Engineer: The target is a DUF985 domain-containing protein from Actinomycetes, with the sequence MDTTTTTRQIIDTLKLEPLAICNGFFRETWRDSHSTMIYWLLPADHFSGLHAATYPEIFTYHSGAPLEMTLLDDDGKPTRHVLGPDLESGQQPHLVVPAGVWQAAHTLGEYTLSSVIVAPPFTPEMVTVADPDTLGQQYPDYAENIRALTALGRLP

The starting minibinder is SSEEEIIALEVIERLREYFDERGIRYVIKGVDVEKKEIEVLVIADDKTEEEMKEMAKEFKKLVDELYDEYGYNVTIYIENEDNKVVRVKKN

This is the structural model for those sequences.
């Protein structure tokens, strides 16, 4: 099992639950008519595959290893961004994923704990999971990159 | 958990042991138990495309072994920081 004792302790302490589509573990800690906020923990054995949200998502780093976020630009080309605390290395403690931008993520260590803010308030209908064949046909120059970044189901 | 799920977890453990022993960074992208498919992303940021092709030759042996032993179709994508991708799979 790749989930470490520390990762399990965080999940238990923050009462995180599995997140279905985007993977990892989460708990919604805030919701009103203007916004929502969650904790989001992505462990080493989870991969957040390409998906897009209707509204911007604001990620804030809290602890653990940095998170590599891959965003597709307008041509479908992957661009890499690191959510993390090491400013000298070019990591950023918070990142905004703009509305409609395809994103994937994986941790660079045992886990990454972050918060995600969405405004207006998050609903599951805001998220579209990439179909690698469809998206690859839309961006043929990057079809193999897109396939490499899509999720294949979930672990049991 | 079904017998199929137990086998999938065993294949995943074999993959983790292989990569961990070699100091290789990787993510299990997911598993499809129904189709007996597993996909892996290997993070090779410091490697050239040619070095990744050499890694792929070694990974092919593992992929073939896991198919022969468990019937699982494992695909390994190797990607570096320049967005070069090398794919390894059973045929």
């Amino acid at each position: 099992m790749d989930t470490t004792t520390t990762t399990r302790q965080i999940i238990d302490t923050l009462k995180l639950e599995p997140l279905a589509i985007c993977n990892g573990f989460f708990r919604e800690t805030w919701r009103d008519s203007h916004s929502t906020m969650i904790y989001w923990l992505l462990p080493a054995d989870h991969f957040s595959g390409l998906h897009a949200a209707t509204y911007p998502e604001i990620f804030t780093y809290h602890s653990g290893a940095p998170l590599e976020m891959t965003l597709l630009d307008d041509d479908g080309k992957p661009t890499r961004h690191v959510l993390g605390p090491d400013l000298e290395s070019g990591q950023q403690p918070h990142l905004v994923v703009p509305a409609g931008v395809w994103q994937a993520a994986h941790t660079l260590g045992e886990y990454t704990l972050s918060s995600v803010i969405v405004a207006p308030p998050f609903t599951p209908e805001m998220v579209t999971v990439a179909d690698p064949d469809t998206l690859g046909q839309q961006y043929p120059d990057y079809a193999e990159n897109i396939r490499a970044l899509t999720a294949l189901g979930r672990l049991p | 958990s079904s017998e199929e799920e137990i086998i999938a977890l065993e294949v995943i453990e074999r993959l983790r042991e292989y990569f961990d022993e070699r100091g290789i960074r990787y993510v299990i992208k997911g598993v499809d138990v129904e189709k007996k498919e597993i996909e892996v992303l290997v993070i090779a940021d410091d490697k050239t495309e040619e070095e990744m092709k050499e890694m792929a030759k070694e990974f092919k042996k593992l992929v073939d072994e896991l198919y022969d032993e468990y019937g699982y179709n494992v695909t390994i994508y190797i990607e570096n920081e320049d967005n070069k991708v090398v794919r390894v799979k059973k045929n």

Analyst: Every structure and binding effect discussed here is a computed prediction, and none is an experimental measurement.

Engineer: Binder Y77, in strand 3, packs against target R147 and A148. What does Y77V do?

Analyst: Predicted affinity decreases sharply, and no reliable bound arrangement emerges. Valine is probably too short to cover the surface that the aromatic ring covers on this target helix. The starting design remains the parent sequence.

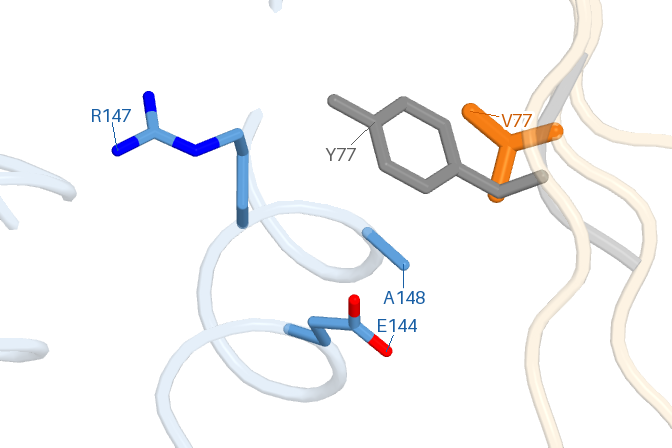
Y77V near target E144, R147 and A148, with the old side chain gray, the new one orange and target residues blue. Here and below, any dashes link polar atoms that lie close in one sampled model; only those that persist from model to model count as bonds in the text.

Engineer: Binder E17, in helix 1, has no consistent contact with the target. How does E17K fare?

Analyst: It is predicted to be neutral and is not kept. Lysine also stays clear of the target, which may explain why reversing the charge matters so little. Elsewhere, binder R16 stops packing against target D2, and binder E79 against target R80.

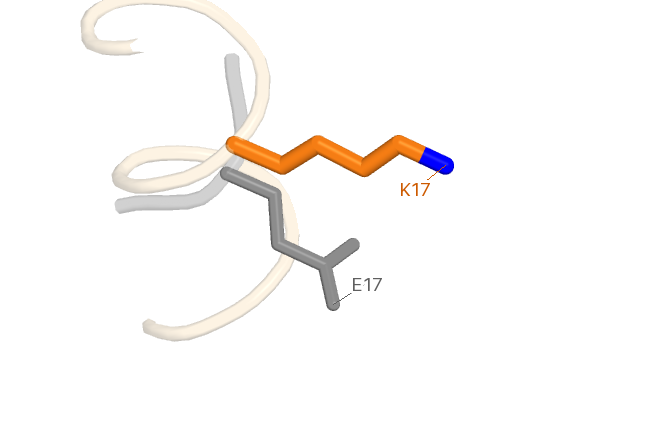
E17K, with no target residue near enough to draw.

Engineer: Binder G30, in strand 1, just grazes target L152. What about G30P?

Analyst: It is predicted to impair binding, so it is dropped. Proline packs against target G153 and R154, but binder K29 loses its packing with target F47, and binder D32 with target L152. The rigid ring may distort the strand enough to outweigh the new contacts.

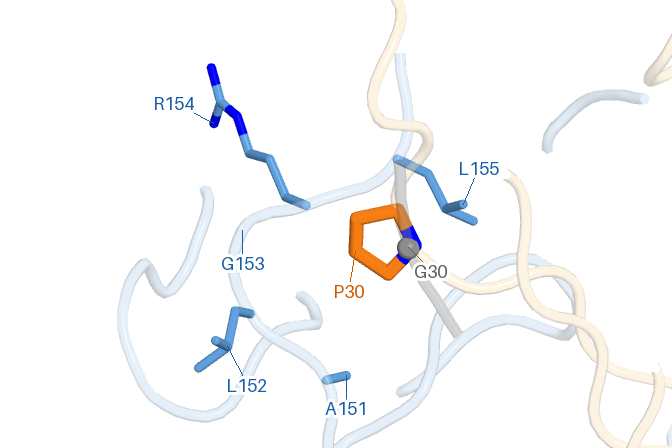
G30P beside target A151, L152, G153, R154 and L155.

Engineer: Back at binder Y77, lying against target R147 and A148, what happens with Y77F?

Analyst: Predicted affinity increases, and this candidate becomes the parent sequence. Phenylalanine packs against the same residues, although binder R16 loses its salt bridge to target D2. Taken with the valine result, this suggests that the ring is what matters. Removing the hydroxyl may spare the cost of partly burying a polar group.

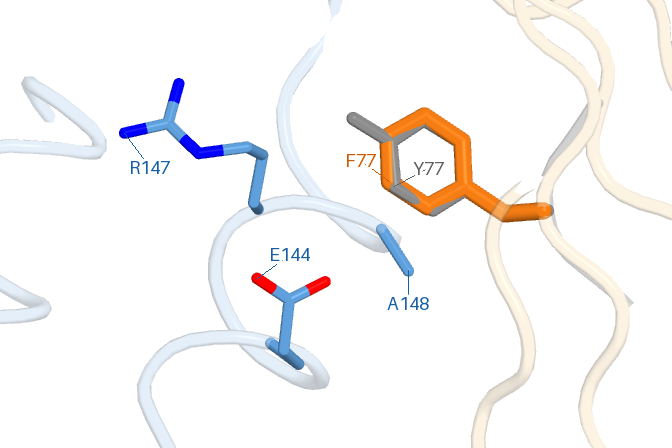
Y77F next to target E144, R147 and A148.

Engineer: Binder R16, in helix 1, brushes target D45. Binder K29, in strand 1, packs against target F47 and A148, hydrogen-bonds to the backbone of R147, A148 and T150, and pairs its own backbone with L152. What if R16L and K29E come together?

Analyst: That candidate is a much poorer predicted binder and is discarded. Leucine makes no lasting contact, and glutamate retains only the packing with target F47. Lysine's ammonium group can donate hydrogen bonds to backbone carbonyls at the end of a helix, whereas a carboxylate would be repelled. That makes K29E the likelier cause, though the pair cannot be separated here.

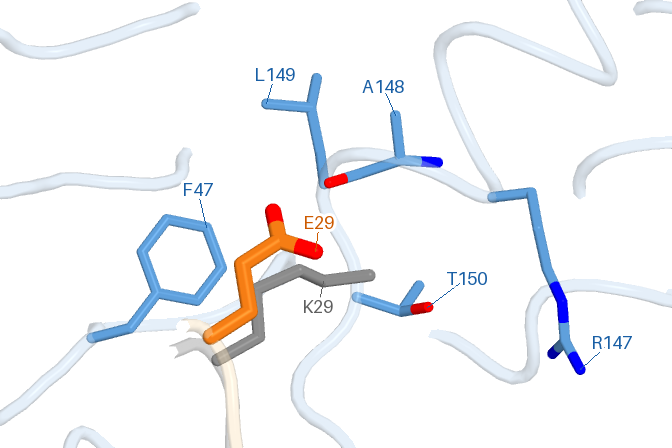
K29E with target F47, R147, A148, L149 and T150.

Engineer: In strand 1, binder G30 lightly touches target L152, and binder D32 packs against it. How do G30K and D32E perform together?

Analyst: They are predicted to be strongly deleterious, and neither is carried forward. The lysine packs against target L152, while the glutamate only skims L152 and G153. Binder V31 loses its backbone hydrogen bond to L152, and binder E39 loses its packing there. Despite new contacts elsewhere, the longer side chains may crowd this target loop out of position, and either could be responsible.

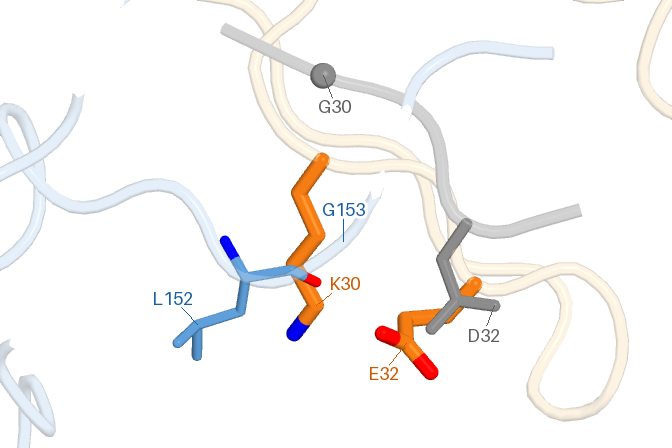
G30K and D32E beside target L152 and G153.

Engineer: Binder K29 holds target F47, A148 and the backbone around the helix end. What does K29P do on its own?

Analyst: Predicted affinity decreases, so lysine stays. Proline keeps the packing with target F47 but none of lysine's hydrogen bonds, having neither an ammonium group nor a backbone NH. Binder V31 also switches its backbone partner from target L152 to G153. The loss of that anchoring probably outweighs a new salt bridge between binder R25 and target E68.

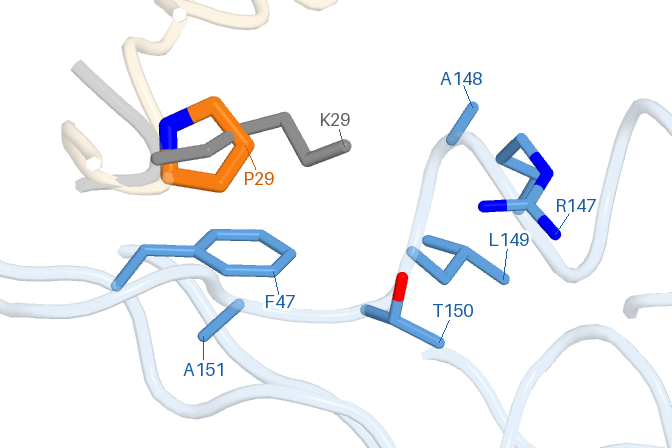
K29P among target F47, R147, A148, L149, T150 and A151.

Engineer: Binder F77 rests on target R147 and A148. Binder R87, in strand 4, forms a salt bridge with target E144 but sits near the like-charged R147. What follows from F77N with R87S?

Analyst: The pair is predicted to impair binding severely and is rejected. No dependable pose emerges, so there are no new contacts to describe. Losing the ring could be enough, as with valine at position 77, but serine also removes the charge needed for the salt bridge, and their shares are unknown.

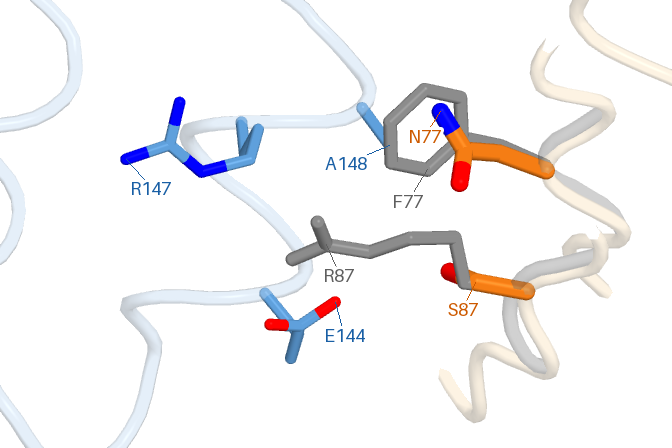
F77N and R87S laid onto the parent sequence's pose, with target E144, R147 and A148.

Engineer: Binder I43, in strand 2, packs against target H106. Does I43V change anything?

Analyst: Predicted affinity is essentially unchanged, and isoleucine is retained. Valine, one carbon smaller, makes only glancing contact with H106, so close packing here seems to contribute little.

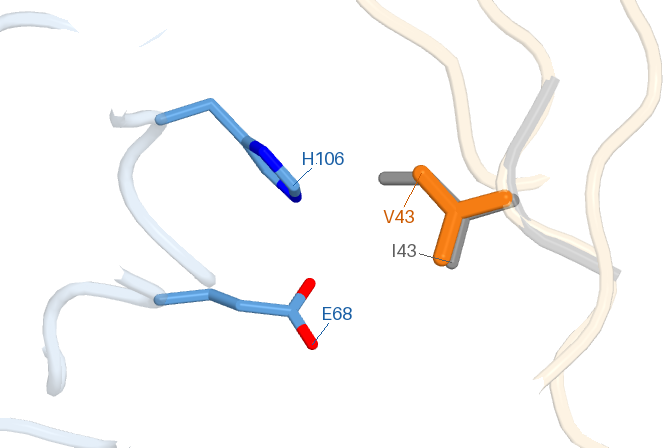
I43V near target E68 and H106.

Engineer: Binder K29 has its packing and hydrogen bonds at the target's helix end, and binder E39, in strand 2, packs against target L152. What about K29M with E39N?

Analyst: Predicted affinity decreases steeply, and the parent sequence stands. Methionine still packs against target F47 and A148, and asparagine against L152. However, the hydrogen bonds from position 29 disappear, as do the contacts of binder V31 and D32 with L152. Matching lysine's shape without its charge is probably insufficient, although E39N may also contribute.

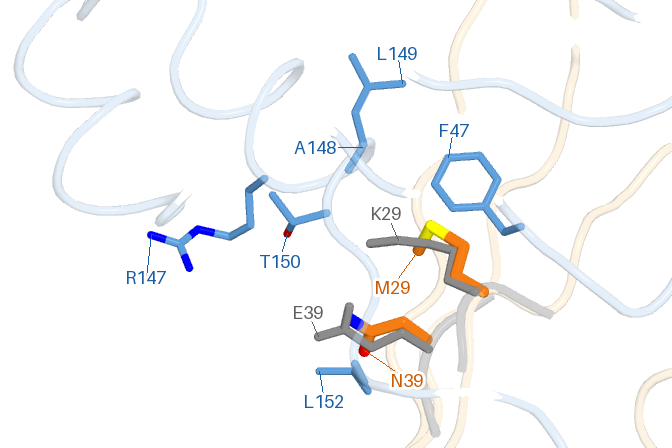
K29M and E39N with target F47, R147, A148, L149, T150 and L152.

Engineer: Binder L9, in helix 1, makes faint contact with target P156. How does L9M compare?

Analyst: It is predicted to be neutral, so leucine stays. Methionine has no persistent contact, and such a marginal touch on the target's tail was probably worth little.

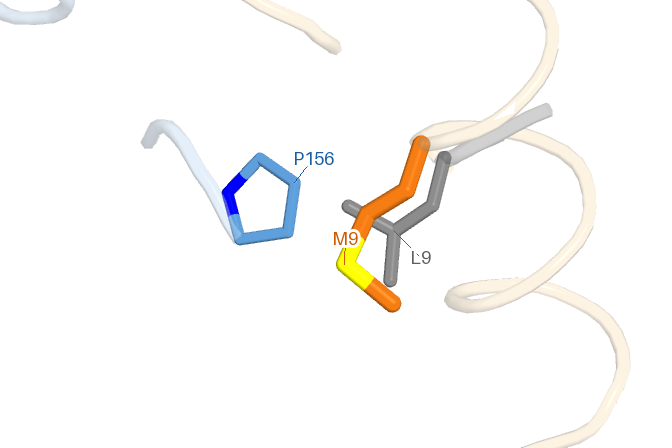
L9M near target P156.

Engineer: Binder N83, in strand 4, packs against target P78 and hydrogen-bonds to its backbone, while its own backbone bonds to target N145. What does N83F do?

Analyst: It is predicted to improve binding and joins Y77F in the parent sequence. Phenylalanine keeps the bond to N145 and spreads across target T70, P78, T79 and R80. That broader packing on the target's strands likely repays the lost hydrogen bond to P78. Binder E79 also loses its salt bridge to target R80 and its hydrogen bond to N145.

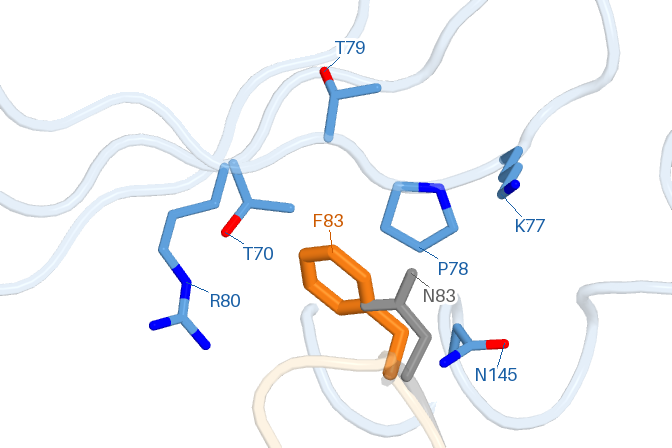
N83F with target T70, K77, P78, T79, R80 and N145.

Engineer: Binder E39 lies against target L152. What is the effect of E39V alone?

Analyst: The mutation is predicted to be highly deleterious and is not adopted. Valine still packs against L152, but binder K29 and V31 both lose their backbone hydrogen bonds to it. Glutamate may help hold that pairing in place, which would also fit the candidate containing E39N, though the contacts do not reveal how.

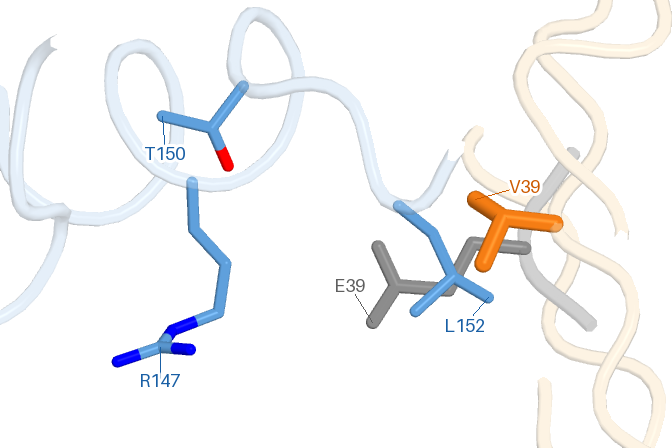
E39V near target R147, T150 and L152.

Engineer: Binder K47 sits in a loop with no regular target contact. What about K47R?

Analyst: Predicted binding is about the same, and lysine stays. Arginine preserves the charge and likewise stays off the target. Binder V31 loses a backbone hydrogen bond to target R154, with no evident cost.

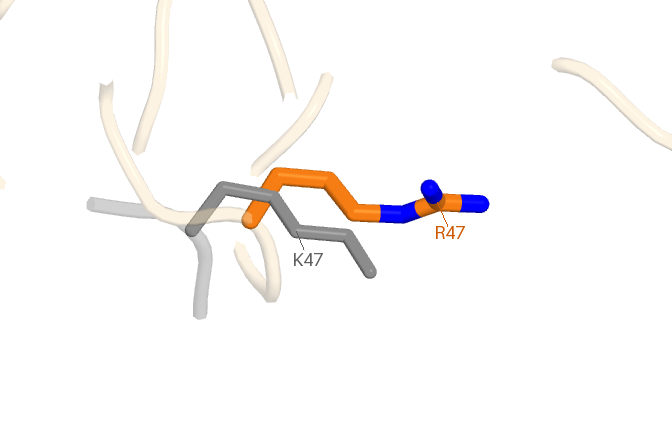
K47R, with no target residue within drawing range.

Engineer: Binder E79, in strand 3, now only brushes target N145 and L149. How does E79L fare?

Analyst: It is predicted to be neutral and is left out. Leucine touches the same residues just as lightly, so its hydrophobicity apparently finds little use. Binder K29 also stops packing against target F47.

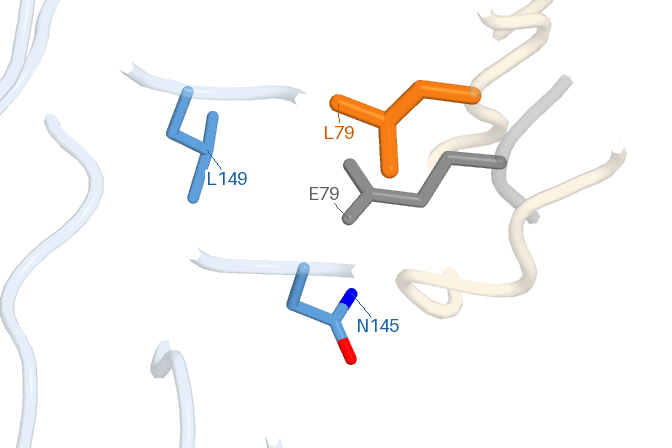
E79L beside target N145 and L149.

Engineer: Binder V31, in strand 1, pairs its backbone with target L152 and R154 and packs against P156, while binder E79 grazes target N145 and L149. What do V31A and E79K do together?

Analyst: This candidate is a better predicted binder, and both mutations enter the parent sequence. Lysine forms a salt bridge with target E68 and packs against L149. Alanine keeps only the backbone bond to L152, while binder E5 and I28 gain packing with target P156 and L155, respectively. The new charge pairing may help, and so may extra room for the target's tail, but neither mutation is tested alone.

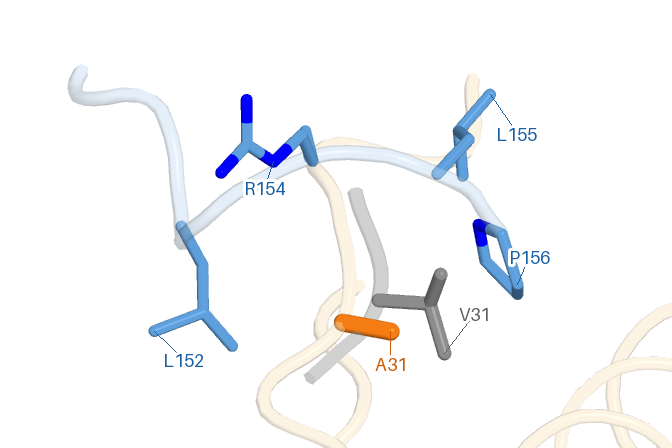
V31A with target L152, R154, L155 and P156.

Engineer: Binder E69, in helix 2, makes no sustained target contact. What does E69K do?

Analyst: Predicted affinity holds level, and the mutation is not kept. Lysine also makes no lasting contact, so the position seems to lie outside the interface. Binder E81 gains packing with target R80, without apparent benefit.

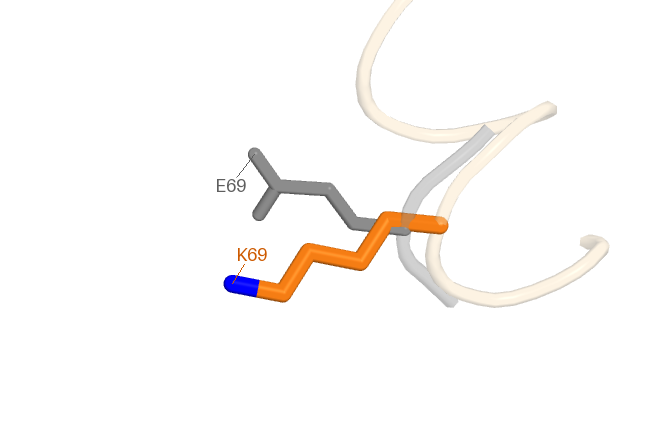
E69K, with no target residue close enough to show.

Engineer: Which design comes out best overall?

Analyst: The one carrying V31A, Y77F, E79K and N83F. It is a far better predicted binder than the start, with a confidently modelled interface, and its sequence is SSEEEIIALEVIERLREYFDERGIRYVIKGADVEKKEIEVLVIADDKTEEEMKEMAKEFKKLVDELYDEYGYNVTIFIKNEDFKVVRVKKN

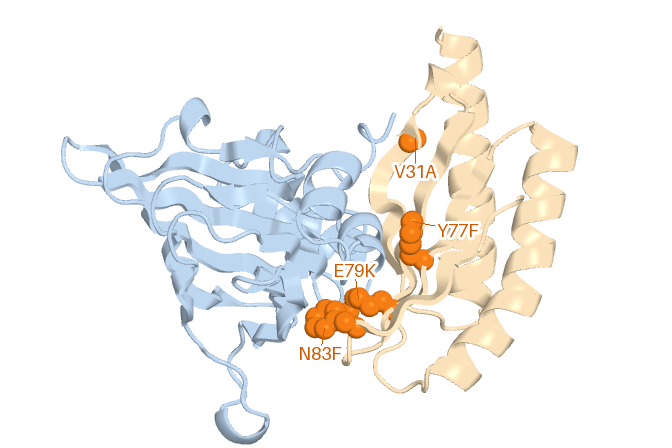
The whole final complex, with the target pale blue, the binder pale orange and side chains that differ from the start as orange spheres.

Engineer: What does this target want from a binder?

Analyst: The predictions favor phenylalanine at binder position 77, over target R147 and A148, and at 83, across target T70 and P78 to R80. They favor lysine at 29, packing against target F47 and donating hydrogen bonds to the backbone at the helix end. Binder positions 29 and 31 should keep their backbone pairing with target L152, with G30, D32 and E39 preserved around it. Alanine at 31 and lysine at 79, which reaches target E68, are favored as a pair. Binder R87 complements target E144, though its separate value is untested.

The predictions argue against small side chains at 77, proline at 29 or 30, replacing the binder's K29 or E39, and lengthening 30 and 32 together. The mutations tried at binder positions 9, 17, 43, 47 and 69 leave predicted binding about where it was.